Mutating a nanobody against a DUF3467 protein

The target is a bacterial DUF3467 domain-containing protein.

Target sequence: MPGVGDEVPDFYTDQFVMSLSPYGVTCIFYLTSPEPPPPGQPPARKELVRLRMSLEHAKVMAMLMRRQLKEYEHESGATIAIPFALYRDLDLSPDDW

Starting nanobody, numbered sequentially along the chain: QVQLVESGGGLVQAGGSLTLSCVASGRTANIEAMGWFRQAPGKEREFVAAIRALTSITNYADSVKGRFTISRDDAKNTVYLQMNSLKPEETAVYYCAATEYFVFYFYPEDFKYWGQGTQVTVSS

A model of the two together, with the target as the first chain:
């Protein structure tokens, strides 16, 4: 195997869970299975990584991600489409953008 | 540090109604969502309904949409599941559950707190 300390893990992720406390933010990232789940069940998923950061770092990361994505939309002339059902299921509003 | 106690289960005829209650006590301030799962004999625990603590946004399994309604009373730290037009295949133990995570989907393993369960039996 290549040298362990020299490689950075590289993941594709399509789902996460998050918790926040006065001591920081925890994000757990997953990859969902492409196989259809049994009826009435969510997709199977595999945990990839847990990231923990300070509240301050998480805030900066969120602001920079939002700014970069807004610039992408402006420069491309296109809106990154989010299905309406996803807004409802994730407790989000288009106005939060 | 959170305790959940269900009540309201029982025997009902197909097409009937029941209301389940779940009282939460302890350190409830960090709860992001509460909800209901059910488990029929020999089957895995499946999601039924959830309500998010801050916004009261509700989510339902497709199989119960339009028939079940989840609600809460913050003054009593209580979550309710109104079940109408019950079907025999909905016979199961119903569990109240709570999570401190903001979640995309309602996986049982993301819920830290569980009640002991209440039996619902729907006779044909």
């Amino acid at each position: 195997m290549p040298g362990v300390g020299d490689e950075v893990p590289d993941f594709y992720t399509d789902q996460f869970v998050m918790s926040l406390s006065p001591y920081g933010v925890t994000c757990i990232f997953y990859l969902t299975s492409p196989e259809p789940p049994p009826p009435g069940q969510p997709p199977a998923r595999k945990e990839l990584v847990r990231l923990r950061m300070s509240l301050e770092h998480a805030k900066v990361m969120a602001m920079l991600m939002r700014r970069q994505l807004k610039e992408y939309e402006h420069e491309s002339g296109a809106t990154i489409a989010i299905p309406f059902a996803l807004y409802r299921d994730l407790d989000l509003s288009p106005d939060d953008w | 540090q959170v305790q959940l106690v269900e009540s309201g289960g029982g025997l009902v005829q197909a097409g009937g109604s029941l209301t389940l209650s779940c009282v939460a006590s302890g350190r409830t301030a960090n709860i992001e969502a509460m909800g209901w799962f059910r488990q029929a004999p020999g089957k895995e625990r499946e999601f039924v309904a959830a309500i998010r603590a801050l916004t009261s946004i509700t989510n339902y399994a497709d199989s119960v949409k339009g028939r079940f309604t989840i609600s809460r009373d913050d003054a009593k730290n209580t979550v309710y599941l109104q079940m109408n037009s019950l079907k025999p295949e909905e016979t199961a133990v119903y569990y109240c559950a709570a999570t401190e995570y903001f979640v995309f989907y309602f996986y049982p393993e993301d819920f830290k707190y569980w009640g002991q369960g209440t039996q619902v039996t729907v006779s044909s």

Every structure here is computed, and every binding outcome is inferred from those structures rather than measured.

Trial 1. What does D110→R, in the nanobody's CDR3 loop, do to the starting design?

Prediction: Binding is expected to weaken sharply. D110 forms a salt bridge with target R45, and arginine puts a positive charge in its place. Repulsion is a likely cause, though the variant cannot be placed reliably on the target.

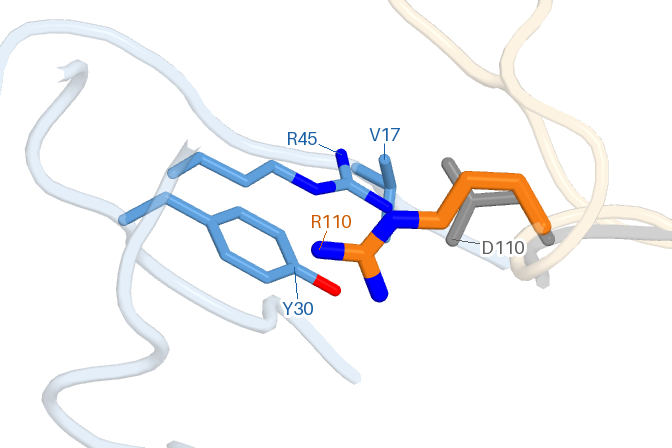
D110→R overlaid on the earlier pose near target V17, Y30 and R45, with the old side chain gray, the new one orange and target residues blue. In every panel, a dashed line is a polar contact in that particular model; the text goes by what most predictions agree on, which may be fewer bonds.

Trial 2. How does F104→Y, also in CDR3, compare with the starting design?

Prediction: Computed affinity is about the same. F104 packs against target Q15, F16 and L90. Tyrosine keeps Q15 and L90 and trades F16 for L86, so the site seems to tolerate a hydroxyl without rewarding it.

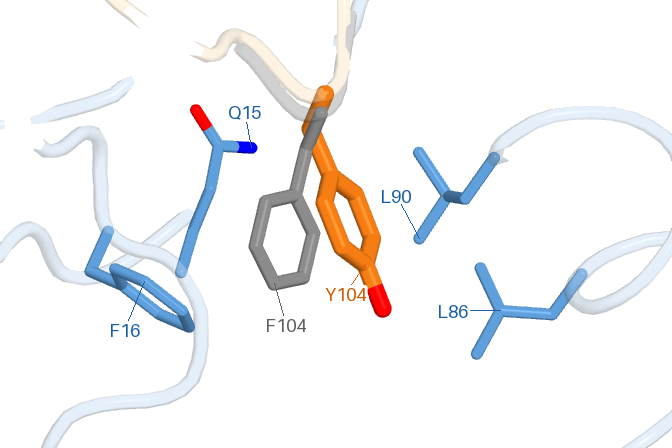
F104→Y with target Q15, F16, L86 and L90.

Trial 3. What follows from T55→D in CDR2?

Prediction: Predicted affinity is lower. T55 only grazes target D91, and aspartate would bring another negative charge close to it. The variant's pose is uncertain, so repulsion remains an inference.

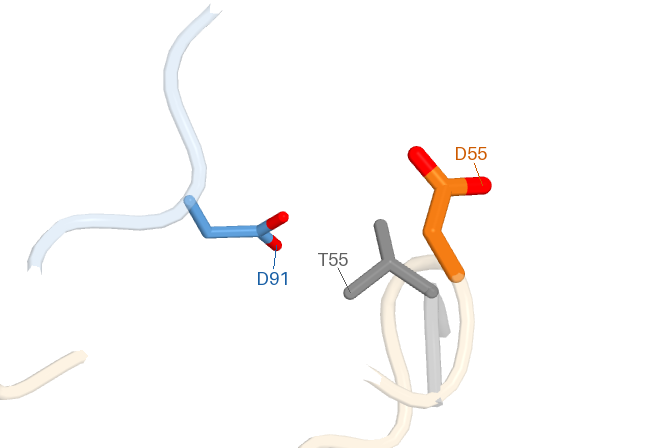
T55→D overlaid on the earlier pose beside target D91.

Trial 4. What is the effect of D110→E in CDR3?

Prediction: This is predicted to weaken binding. Glutamate keeps the charge that pairs D110 with target R45 but is one carbon longer. No dependable pose emerges, though the result suggests that reach matters as well as charge.

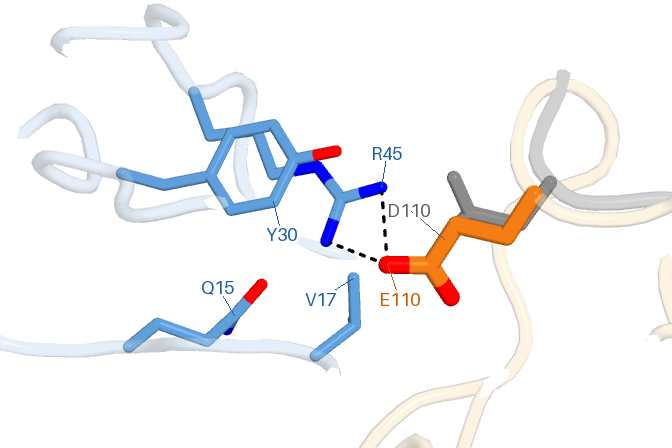
D110→E with target Q15, V17, Y30 and R45.

Trial 5. And E109→D, at the neighboring position?

Prediction: Modelled binding is essentially unchanged. E109 also forms a salt bridge with target R45, which the shorter aspartate hardly reaches. This bridge appears dispensable, perhaps because D110 is still there to pair with R45.

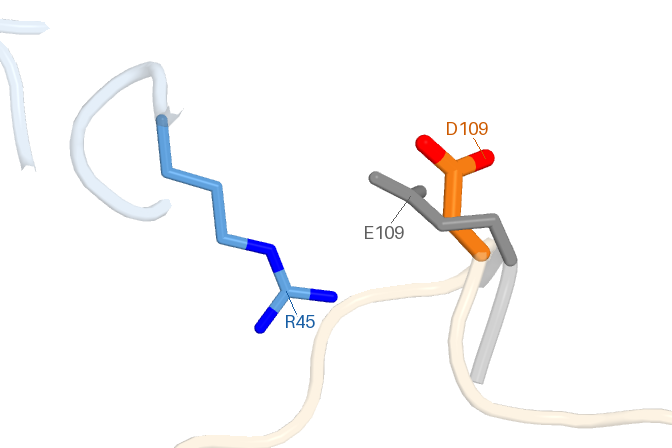
E109→D beside target R45.

Trial 6. What happens with T55→R in CDR2?

Prediction: The mutation is predicted to strengthen binding. Where threonine only brushes target D91, the long, positive arginine forms a salt bridge with it. Together with the aspartate result, this suggests that the patch favors positive charge. The T55→R design becomes the current lead.

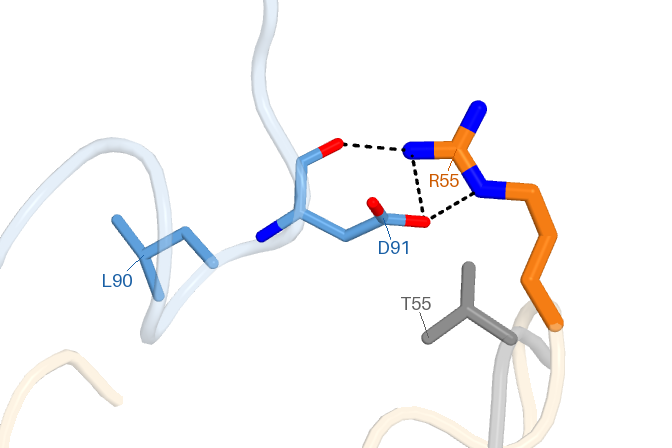
T55→R with target L90 and D91.

Trial 7. How does the current lead respond to Y107→F in CDR3?

Prediction: Its predicted affinity is much lower. Y107 hydrogen-bonds to target Q15 and the backbone of P43, and packs against Q15, P42 and R45. Phenylalanine retains only the packing on P42 and R45. Since it differs from tyrosine by just a hydroxyl, that group's hydrogen bonds are the likely loss.

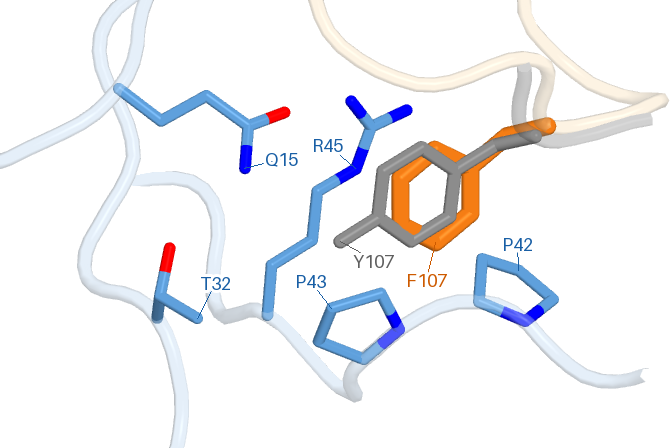
Y107→F with target Q15, T32, P42, P43 and R45.

Trial 8. What about Y107→W?

Prediction: Binding is predicted to weaken. Tryptophan packs against target Q15, P42, P43 and R45, and elsewhere nanobody E44 gains contact with target Q41. Tyrosine's hydrogen bonds are gone, however, and the broader packing apparently does not make up for them.

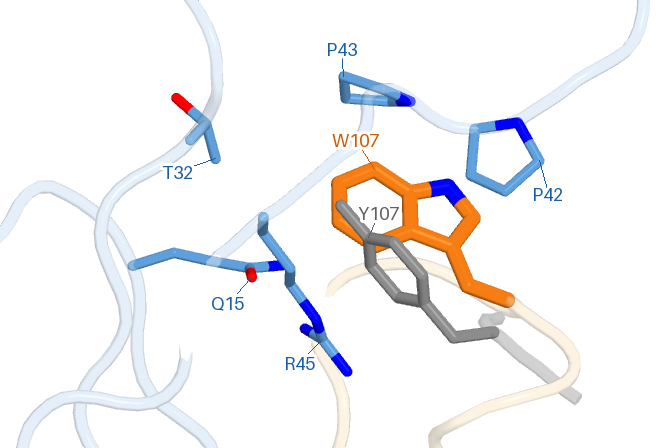
Y107→W with target Q15, T32, P42, P43 and R45.

Trial 9. How does Y107→V fare?

Prediction: Expected affinity is far lower. Valine is short and nonpolar, so it cannot supply tyrosine's hydrogen bonds and probably misses much of its packing on target P42 and R45. The modelled complex is too uncertain to confirm this.

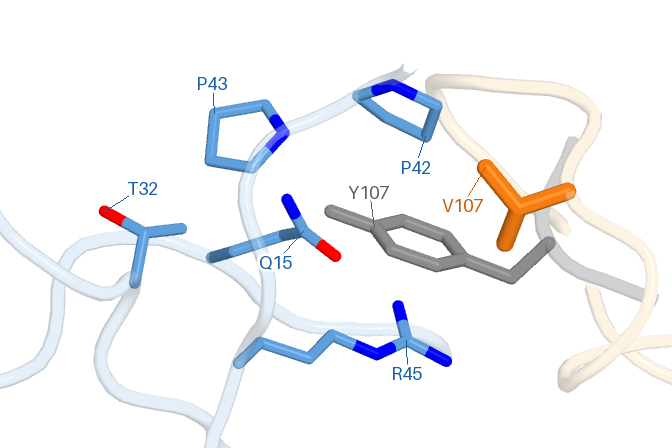
Y107→V with target Q15, T32, P42, P43 and R45.

Trial 10. What does Y101→S in CDR3 do?

Prediction: Predicted affinity is higher. Y101 lies against target V17, M18, S19 and I28, and serine exchanges that packing for a hydrogen bond to S19. CDR2 gains contacts too: nanobody R52 hydrogen-bonds to the backbone of target D89 and packs on L90, while the backbone of nanobody R55 hydrogen-bonds to target D91. Removing the bulky ring may let the nanobody settle more closely. The current lead now carries T55→R/Y101→S.

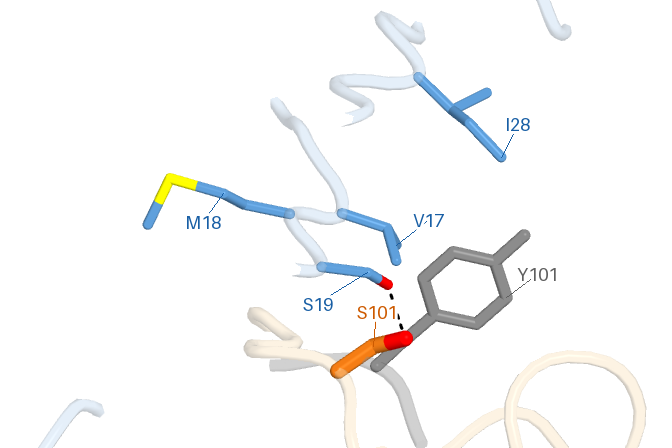
Y101→S with target V17, M18, S19 and I28.

Trial 11. What comes of I57→A in CDR2?

Prediction: It is predicted to strengthen binding. Alanine packs against target D91, as isoleucine does. Nanobody R55 gains packing on target S93 but loses its salt bridge with D91. These contacts do not clearly explain the gain, though a smaller neighbor may give R55 room to reposition. The current lead becomes T55→R/I57→A/Y101→S.

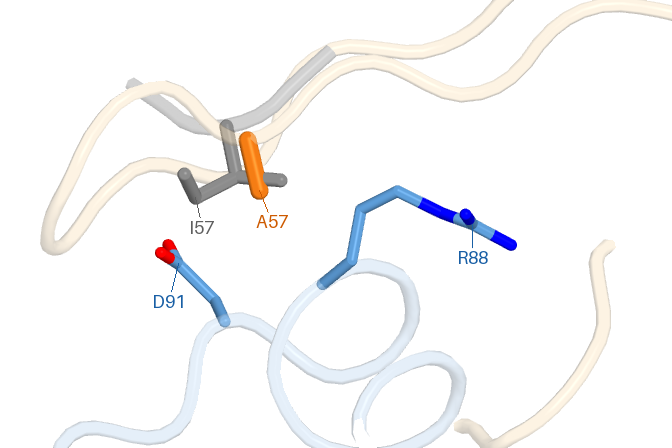
I57→A with target R88 and D91.

Trial 12. How does A53→M in CDR2 affect the current lead?

Prediction: Computed affinity holds about level. Neither side chain makes lasting contact with the target, so methionine's extra hydrophobic surface appears to go unused. Nanobody Y107 picks up packing on target Q15, with no evident benefit.

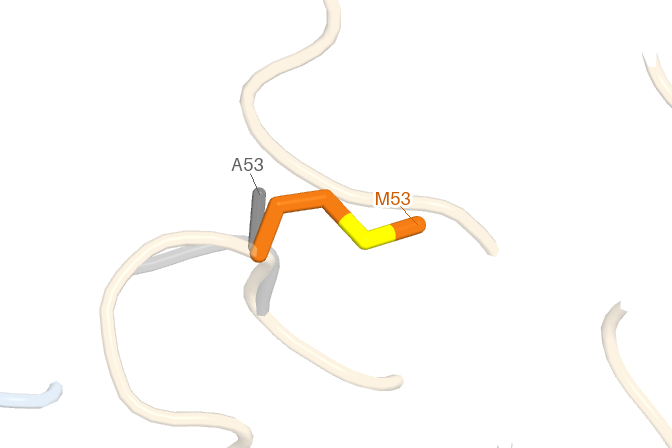
A53→M, with no target residue close enough to be drawn.

Trial 13. What happens when R55→T restores the starting residue?

Prediction: The reversal is predicted to weaken binding greatly. In the current lead, R55 hydrogen-bonds with target D91 through backbone atoms, packs on D91 and S93, and forms a salt bridge with D96. Threonine still packs on and hydrogen-bonds to D91 but reaches neither S93 nor D96, and nanobody R52 loses its packing on target L90. Arginine's length and charge both seem useful in this acidic stretch.

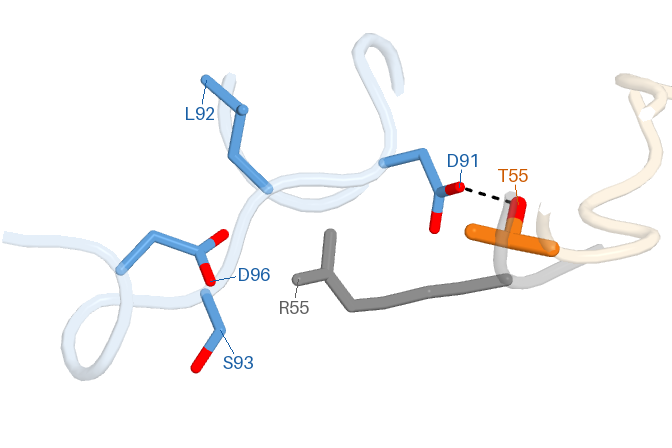
R55→T with target D91, L92, S93 and D96.

Trial 14. What is the result of Y107→M in CDR3?

Prediction: Modelled affinity is lower. Methionine preserves the packing on target P42 and R45 but not the hydrogen bonds to Q15 and the P43 backbone. Nanobody S101 also loses its hydrogen bond to target S19. Again, packing alone seems insufficient at 107, although the contacts do not explain why methionine costs less than phenylalanine.

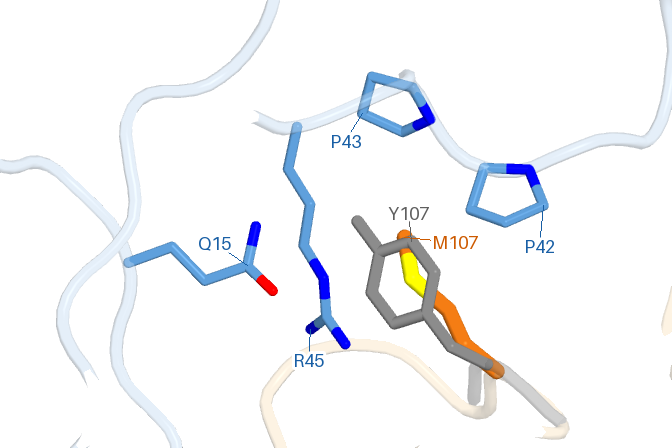
Y107→M with target Q15, P42, P43 and R45.

Trial 15. How does D110→T in CDR3 compare with the current lead?

Prediction: A large drop in affinity is expected. Neutral threonine gives up the salt bridge with target R45 and only skims V17 and R45. Taken with the arginine and glutamate results, this points to a need for a short, negatively charged side chain.

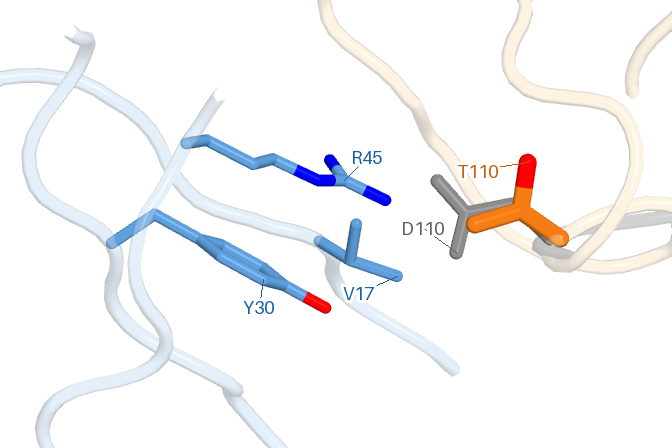
D110→T with target V17, Y30 and R45.

Trial 16. What does S56→A in CDR2 do?

Prediction: Predicted binding stays much the same. Serine and alanine each make only glancing contact with target D91, so the hydroxyl appears to contribute little. The current lead is retained.

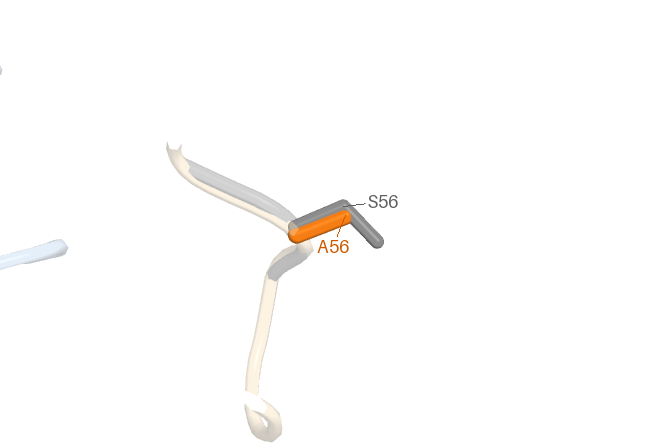
S56→A, with no target residue near enough to be drawn.

The best design overall carries T55→R/I57→A/Y101→S. Its predicted affinity is much higher than that of the starting design, and its interface is modelled with confidence.

Final sequence: QVQLVESGGGLVQAGGSLTLSCVASGRTANIEAMGWFRQAPGKEREFVAAIRALRSATNYADSVKGRFTISRDDAKNTVYLQMNSLKPEETAVYYCAATESFVFYFYPEDFKYWGQGTQVTVSS

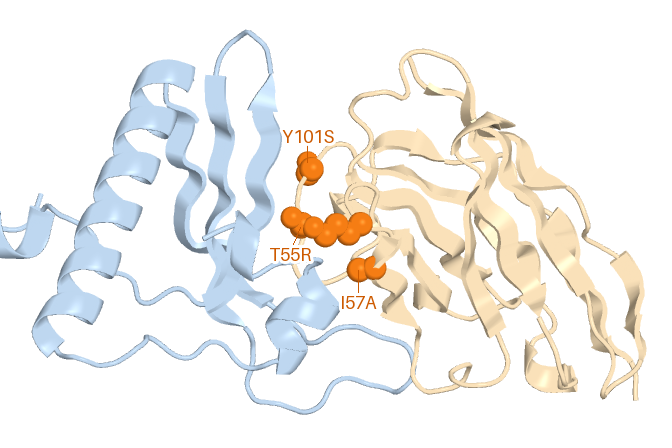
The final complex, with the target pale blue, the nanobody pale orange and the side chains from T55→R/I57→A/Y101→S as orange spheres.

What does this target want from a binder? The predictions favor a CDR3 that lies along the target strand from Q15 to S19. Nanobody F102 hydrogen-bonds to target M18 backbone to backbone and packs on F16, M18 and L90. Nanobody V103 covers target V17, and nanobody Y105 rests on target Q15, P42 and P43. These three nanobody positions are untested, so their importance rests on contacts alone. At 104, phenylalanine and tyrosine serve about equally against target Q15 and L90, while at 101 a small serine that hydrogen-bonds to target S19 is preferred to tyrosine.

Around target R45, the predictions favor tyrosine at 107, with its hydrogen bonds to target Q15 and the P43 backbone, and aspartate at 110 for the salt bridge. Position 109 accepts either acidic residue. Facing the target's acidic stretch from D89 to D96, they favor arginine at 55 and a small alanine at 57, with nanobody R52 adding contacts to target D89, L90 and D91. The mutations tried at 53 and 56 make little difference.

The predictions argue against aspartate or threonine at 55, against replacing Y107 with a residue that only packs, and against reversing, removing or extending the negative charge at 110. Even conservative swaps such as Y107→F and D110→E are predicted to weaken binding.